# A Minibinder on the Strands of a CARDB Domain

The surface covered by this binder consisted mostly of β-strands, with a few adjoining loop residues, on a CARDB domain-containing protein from Rhodocytophaga. The binder was a helical miniprotein of 89 residues. All structures and binding outcomes described here were computed, and none was measured in an experiment.

Target sequence: MGLGLMCSLSALCQTTVVGKSNRIYVKVSKEPPAQKAELSYSRVIFKDPNKNQSIDPAEETTVDFTVMNEGKAKSQNLLIKAYASNEIKGLVFANEITIEGLEPGKSKEISIPVTGTRSLEAGTANIIVEIRQEYEYDPDQIEINVLTEELKN

Starting binder: MSKADRLLRLAMRLAKKFTELVMANLKAEPRDITEEFGRQHGVRFSDRQMRKAEKSIRRFRREGQGEEAQDILTFELQQVLFSALMAQN

Folding the sequences together gives this model.
């Protein structure tokens, strides 16, 4: 009657176990790993109203992307901020935002404002978008490079 | 104009051509398209850059090929091209 475990039938699987074994099983290495959220990022794009593929003075642009939870557990809340890793005068980023955690298999489109003031310096901005789960210390990063232009008289 | 500015502007022009090659070869392997583009334009891709380009191309094919999808592909390929051009110059 050593068949009990397979009681894929219902119930007794259990029982019948007896199926039900009294032995102590100490091989803990077989316990399933904890379910985790696993975030991925896609559809990264820079959007500018002037359609010249650069940040111009007095122009509000966005960096857009999609975040998806490909894991089996809901993610923590997401803290998202962007900055230029290289110094570009006149480049202004929105304040950090908080997004509710994503359920497994769900995605969200994110749009981060990036503004050039009238004092914008011409150059190449190395823009880093950091996405951090609120109780983790290490963020994920998206890196893009975008031209900036200066005011011309 | 700095080296980075010149190479990013070049990457912007090349990315449009790269997208055109992808659209003209929708059934070819993404790696083969990427290697052919590199040969045509003198761009050497690292393994990581190859994988990024391939991922972008596979997603583009999977999710549709409308104008917005083309713009996204072009921007993603632009970033890969910029990285490759900076590394080889």
């Amino acid at each position: 009657m050593g068949l009990g475990l397979m009681c894929s039938l219902s119930a007794l699987c259990q029982t019948t176990v007896v199926g039900k074994s009294n032995r102590i099983y100490v091989k803990v290495s077989k316990e399933p790993p904890a379910q985790k959220a696993e975030l991925s990022y896609s559809r990264v794009i820079f959007k500018d109203p002037n359609k010249n593929q650069s940040i111009d003075p007095a122009e509000e642009t966005t960096v857009d992307f999609t975040v998806m939870n490909e894991g089996k557990a809901k993610s923590q809340n997401l803290l998202i901020k962007a900055y230029a890793s290289n110094e570009i005068k006149g480049l202004v980023f929105a304040n950090e935002i908080t997004i509710e955690g994503l359920e497994p298999g769900k995605s969200k489109e994110i749009s981060i404002p990036v503004t050039g003031t009238r004092s914008l310096e011409a150059g190449t901005a190395n823009i880093i978008v950091e996405i951090r789960q609120e109780y983790e210390y290490d963020p994920d990063q998206i890196e893009i490079n975008v031209l900036t232009e200066e005011l011309k008289n | 104009m700095s080296k980075a500015d010149r190479l990013l502007r070049l990457a912007m022009r090349l990315a449009k051509k790269f997208t055109e090659l992808v659209m003209a070869n929708l059934k070819a392997e993404p790696r083969d398209i990427t290697e052919e583009f590199g040969r045509q334009h003198g761009v050497r891709f690292s393994d990581r850059q190859m994988r990024k380009a391939e991922k972008s191309i596979r997603r583009f094919r999977r999710e549709g090929q409308g104008e917005e999808a083309q713009d996204i592909l072009t921007f993603e390929l632009q970033q890969v091209l910029f990285s490759a051009l900076m590394a080889q110059n």

Each variant was made from the baseline, meaning the best design up to that point, and was compared with it. Every replacement was in the binder.

## Helix 1 and the rim of the site

The first variant, p.Thr19Arg, changed a helix 1 threonine that had no lasting contact with the target. In predicted binding, it was on par with the baseline. The arginine found no partner either, which probably explained the indifference, and it was not kept.

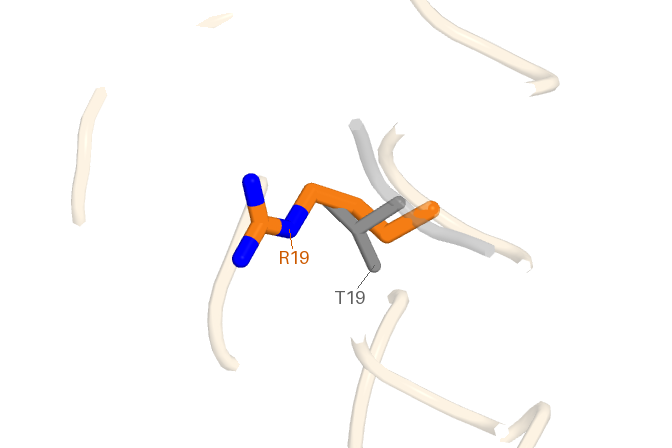
The site of p.Thr19Arg, with the old side chain gray and the new one orange; target residues, blue in close-ups, were too distant to be drawn. Here and below, any dashes link polar atoms that lie close in one sampled model; some don't hold up in repeat predictions, and the text doesn't count them.

In p.Met12Leu/p.Arg59Trp, the original methionine lay against target Gln53 and Leu147, while the helix 3 arginine rested on the like-charged target Arg43. When both replacements were applied, predicted binding fell sharply. Leu12 reached only Gln53, and Trp59 still leaned on Arg43. The shorter leucine may have left Leu147 less well covered, but neither replacement was tested alone.

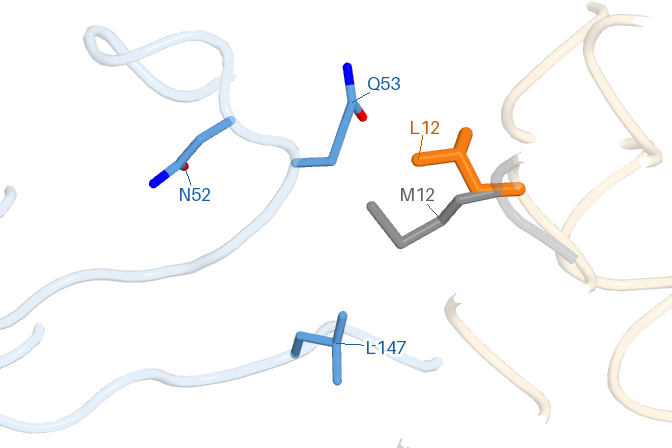
The p.Met12Leu replacement with target Asn52, Gln53 and Leu147.

The variant p.Leu8Tyr altered a leucine seated on target Asn145, Val146 and Leu147. The computed consequence was greatly weakened binding. Tyr8 hydrogen-bonded to the backbone of target Gln53 but left Asn145. Binder Phe82 gained contact with target Thr124, while binder Asp5 and Met12 each lost part of their hold, suggesting that the large ring disturbed the seating of helix 1.

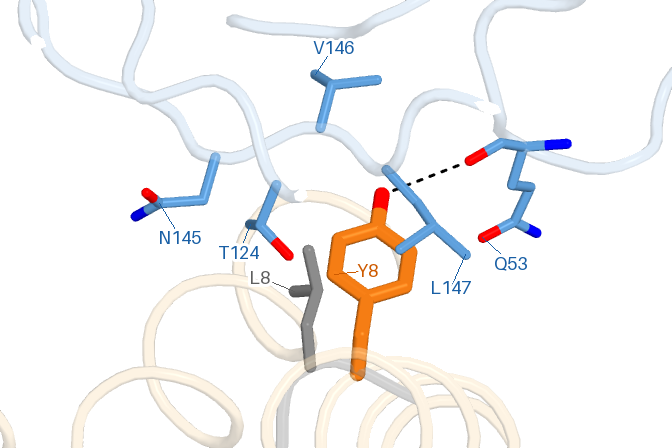
The p.Leu8Tyr replacement among target Gln53, Thr124, Asn145, Val146 and Leu147.

With p.Asp5Asn, the change fell on an aspartate that touched target Gly123 and Leu147 and hydrogen-bonded to Thr124, including its backbone. The modelled interaction roughly matched that of the baseline. Asn5 merely grazed these residues, so the aspartate's hydrogen bonds apparently added little, perhaps because water competed for them. The baseline kept Asp5.

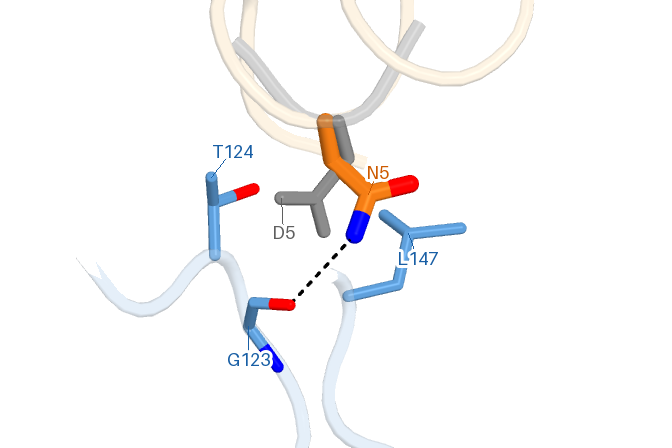
The p.Asp5Asn replacement beside target Gly123, Thr124 and Leu147.

## The nonpolar contacts of helices 1 and 4

On helix 4, p.Ile72Trp enlarged a residue lying across target Arg43 and Ile45. This left the binder about level with the baseline in predicted binding. Trp72 covered the same residues, and binder Glu76 gained contact with target Val44. The position seemed to have room for bulk without rewarding it, and isoleucine stayed.

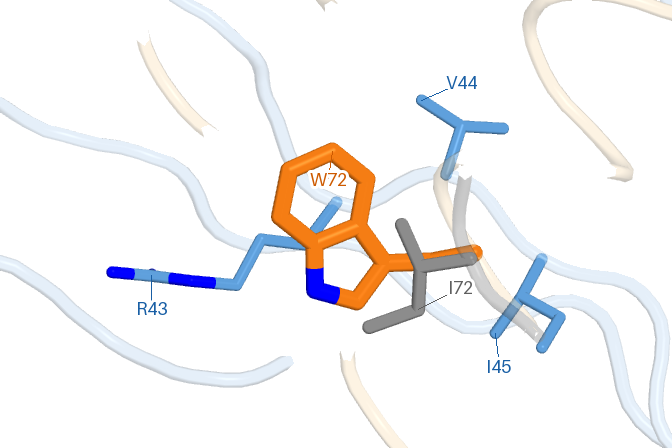
The p.Ile72Trp replacement with target Arg43, Val44 and Ile45.

Back on helix 1, p.Leu8His replaced the leucine resting on the target strand from Asn145 to Leu147. With histidine there, computed binding dropped steeply. His8 touched the same residues, so the contacts alone did not explain the loss. Taken with the tyrosine result, it suggested that this spot suited an aliphatic side chain better than a ring bearing polar atoms.

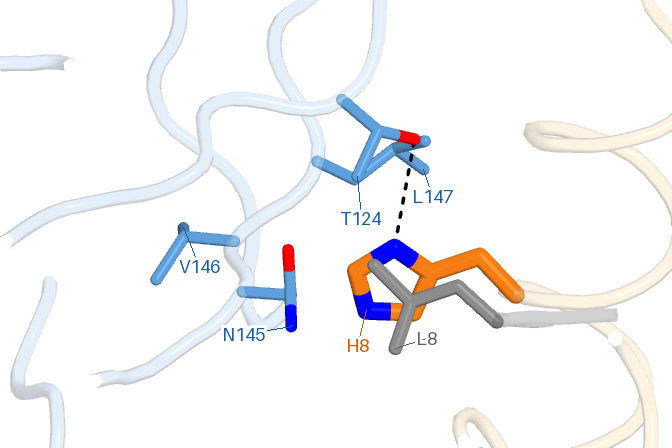
The p.Leu8His replacement with target Thr124, Asn145, Val146 and Leu147.

The replacement p.Phe75Pro removed a helix 4 ring nestled among target Val44, Ile45, Phe46 and Ile144. The predicted result was much weaker binding. The binder could no longer be placed reliably on the target. Proline probably did harm both by vacating the hydrophobic patch and, lacking a backbone amide hydrogen, by disrupting the helix.

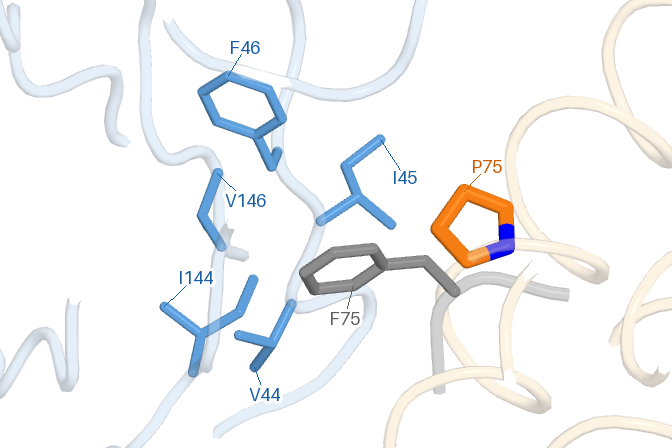
The p.Phe75Pro replacement shown with target Val44, Ile45, Phe46, Ile144 and Val146.

In p.Gln70Met/p.Asp71Glu, the original glutamine had no regular partner on the target, and the aspartate only brushed target Ile45. Carrying this pair, the binder was expected to bind about as well as the baseline. The new side chains were just as peripheral, which probably accounted for the result, although binder Glu63 settled against target Arg43. The pair was not retained.

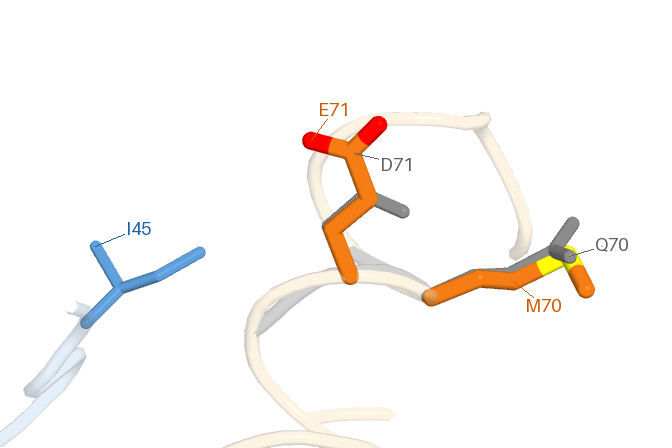
The p.Gln70Met/p.Asp71Glu replacements with target Ile45.

The variant p.Phe75Leu put a smaller hydrophobic residue in place of the ring that bridged target Val44, Ile45 and Phe46 to Ile144. In predicted binding, it was far inferior to the baseline. Leu75 fell short of Ile144. Binder Glu76 also lost its hydrogen bonds to the backbone of target Arg43 and Val44, while binder Gln79 gained one to target Asn145. Hydrophobicity without the ring's reach was apparently insufficient.

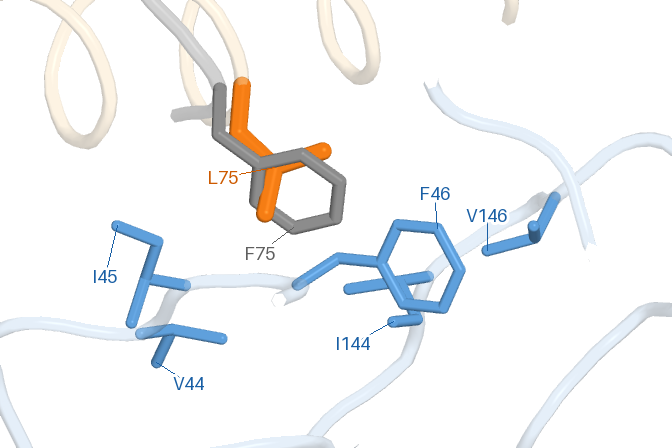
The p.Phe75Leu replacement facing target Val44, Ile45, Phe46, Ile144 and Val146.

Next, p.Ile72Leu exchanged the isoleucine over target Arg43 and Ile45 for its isomer. Modelled binding stayed essentially flat, and the baseline was unchanged. Leu72 kept the same partners, again suggesting tolerance of shape. Binder Glu76 lost its hydrogen bonds to the target backbone here too, so their loss alone was unlikely to explain the p.Phe75Leu result.

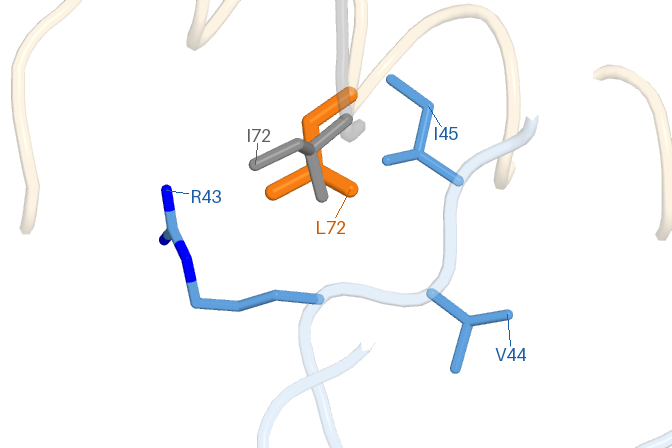
The p.Ile72Leu replacement beside target Arg43, Val44 and Ile45.

## The charged rim and its surroundings

The pair p.Arg9Trp/p.Ile72Glu changed that same isoleucine along with an arginine that lay on target Leu147 and formed a salt bridge with target Glu149. The computed consequence was severely weakened binding. Trp9 kept Leu147 but lost the bridge, and Glu72 still lay on Arg43 and Ile45. The missing ion pair, a carboxylate against nonpolar Ile45, or both could have been responsible.

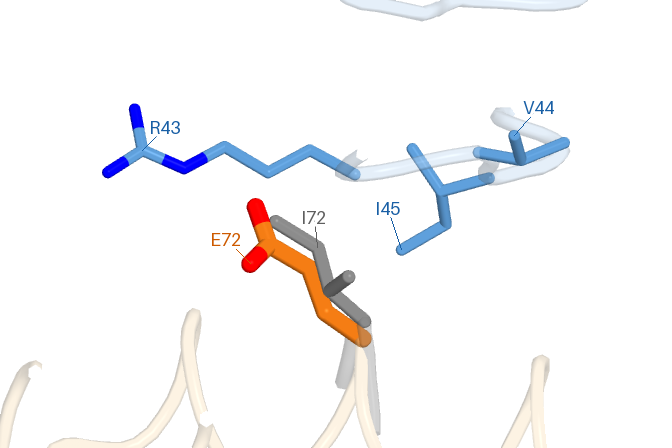
The p.Ile72Glu replacement with target Arg43, Val44 and Ile45.

In p.Arg61Gln/p.Ala69Asp, neither original residue touched the target consistently. Carrying both replacements, the binder formed a stronger predicted interaction, and this variant became the baseline. Asp69 made a salt bridge with target Arg43, which binder Glu63 already engaged, while Gln61 stayed out of contact. The new bridge was the likeliest explanation, but both replacements made the binder more negative, and their effects were not separated.

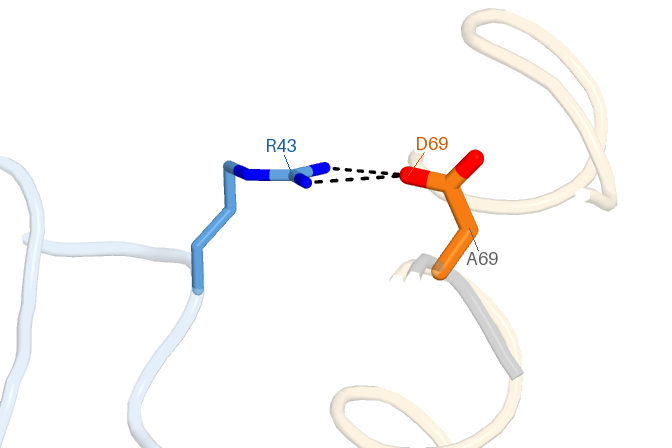
The p.Ala69Asp replacement with target Arg43.

## Along helices 3 and 4

The variant p.Phe75Trp/p.Glu76Phe replaced the ring on the hydrophobic patch and the adjacent glutamate, which touched target Val44 and hydrogen-bonded to the backbone there and at Arg43. Its predicted binding was far below that of the new baseline. Trp75 traded target Val44 for Val146, and Phe76 found no stable partner. Binder Arg59 left target Ser42, and binder Glu68 lost its salt bridge to target Lys47. The added bulk may have shifted the binder, though neither replacement could be blamed individually.

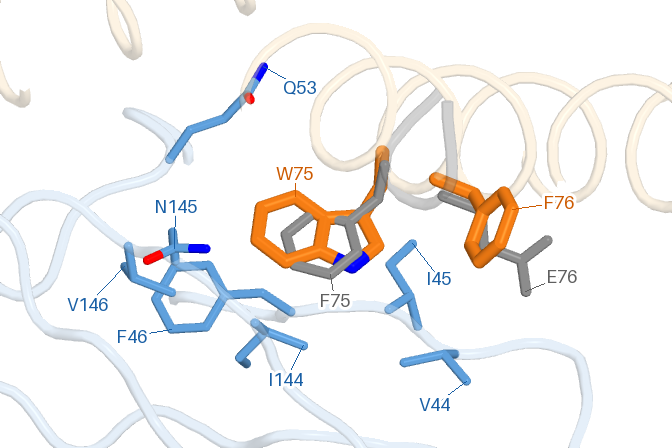
The p.Phe75Trp/p.Glu76Phe replacements with target residues including Val44, Ile45, Phe46, Ile144 and Val146.

On helix 3, p.Glu54Ala shortened a glutamate that made no persistent contact with the target. When it was applied, predicted binding went up, and the replacement joined the baseline. Ala54 was also out of contact, so the interface offered no explanation. Alanine's preference for helices might have steadied the fold.

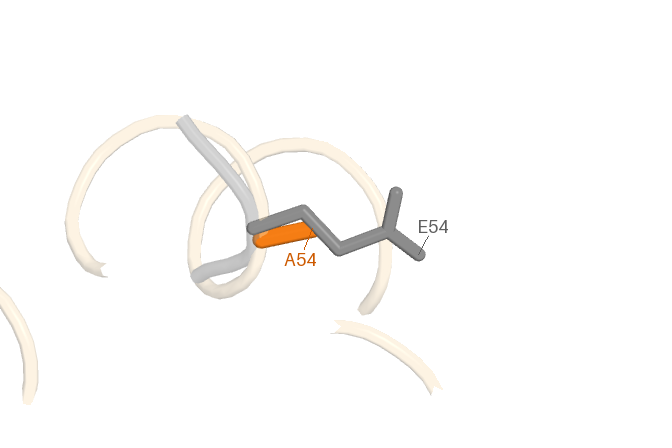
The p.Glu54Ala replacement, with no target residue near enough to be drawn.

The replacement p.Gln79Met removed a glutamine that leaned on target Ile144 and hydrogen-bonded to the backbone of target Asn145. The modelled result was much weaker binding. Met79 touched target Val44 and Ile144 without that bond, and binder Asp5 lost its bond to the backbone of target Thr124. Since p.Asp5Asn had been tolerated, the more probable cause was the loss of glutamine's amide as a partner for the strand backbone.

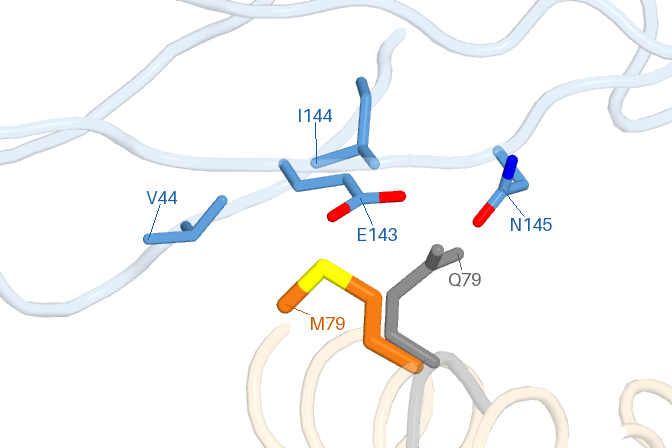
The p.Gln79Met replacement with target Val44, Glu143, Ile144 and Asn145.

In p.Glu68Tyr/p.Phe75Met, the original glutamate paired with target Lys47, and the phenylalanine covered target Val44, Ile45, Phe46 and Ile144. With these replacements, the computed interaction was far weaker than the baseline's. Tyr68 lay on Ile45 with no salt bridge, and Met75 missed Val44. Either loss could have mattered, although the result agreed with the other variants at binder position 75.

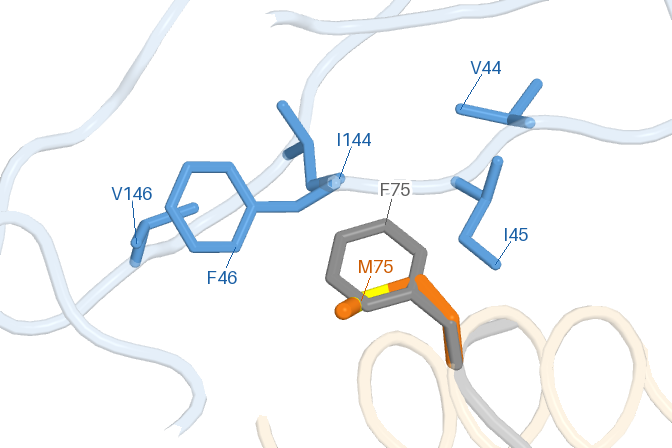
The p.Phe75Met replacement among target Val44, Ile45, Phe46, Ile144 and Val146.

## The interface as a whole

The best design carried p.Glu54Ala/p.Arg61Gln/p.Ala69Asp and was predicted to bind far better than the starting one.

Final binder: MSKADRLLRLAMRLAKKFTELVMANLKAEPRDITEEFGRQHGVRFSDRQMRKAAKSIRRFQREGQGEEDQDILTFELQQVLFSALMAQN

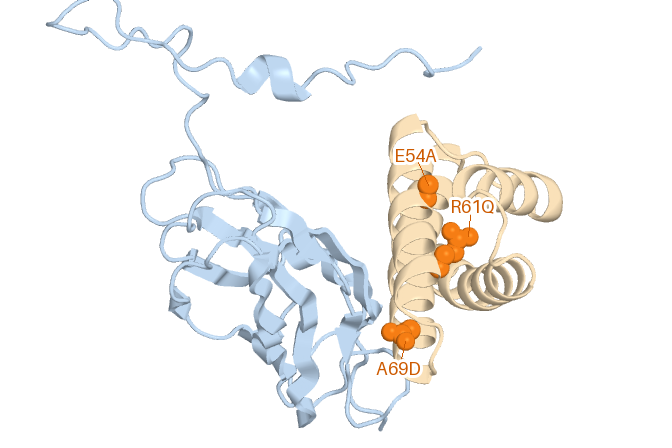
The final complex, with the target pale blue, the binder pale orange and the side chains that differed from the start as orange spheres.

The predictions favored a closely fitted center on the binder: aliphatic Leu8 on target Asn145 to Leu147, aromatic Phe75 spanning target Val44, Ile45, Phe46 and Ile144, and the amide of Gln79 meeting the backbone of target Asn145. They disfavored polar rings at binder position 8, methionine at 79 and every variant that replaced Phe75. Binder position 72 accepted different hydrophobic shapes, and position 5 accepted asparagine.

At the rim, the favored design offered complementary charges, with binder Glu63 and Asp69 facing target Arg43, binder Glu68 facing target Lys47, and binder Arg9 facing target Glu149. It also kept binder Met12 against target Leu147. These positions were changed only in pairs, or not at all, so their individual worth remained less certain. Overall, the predictions favored preserving the central fit and the existing salt bridges while making changes at the rim and beyond it.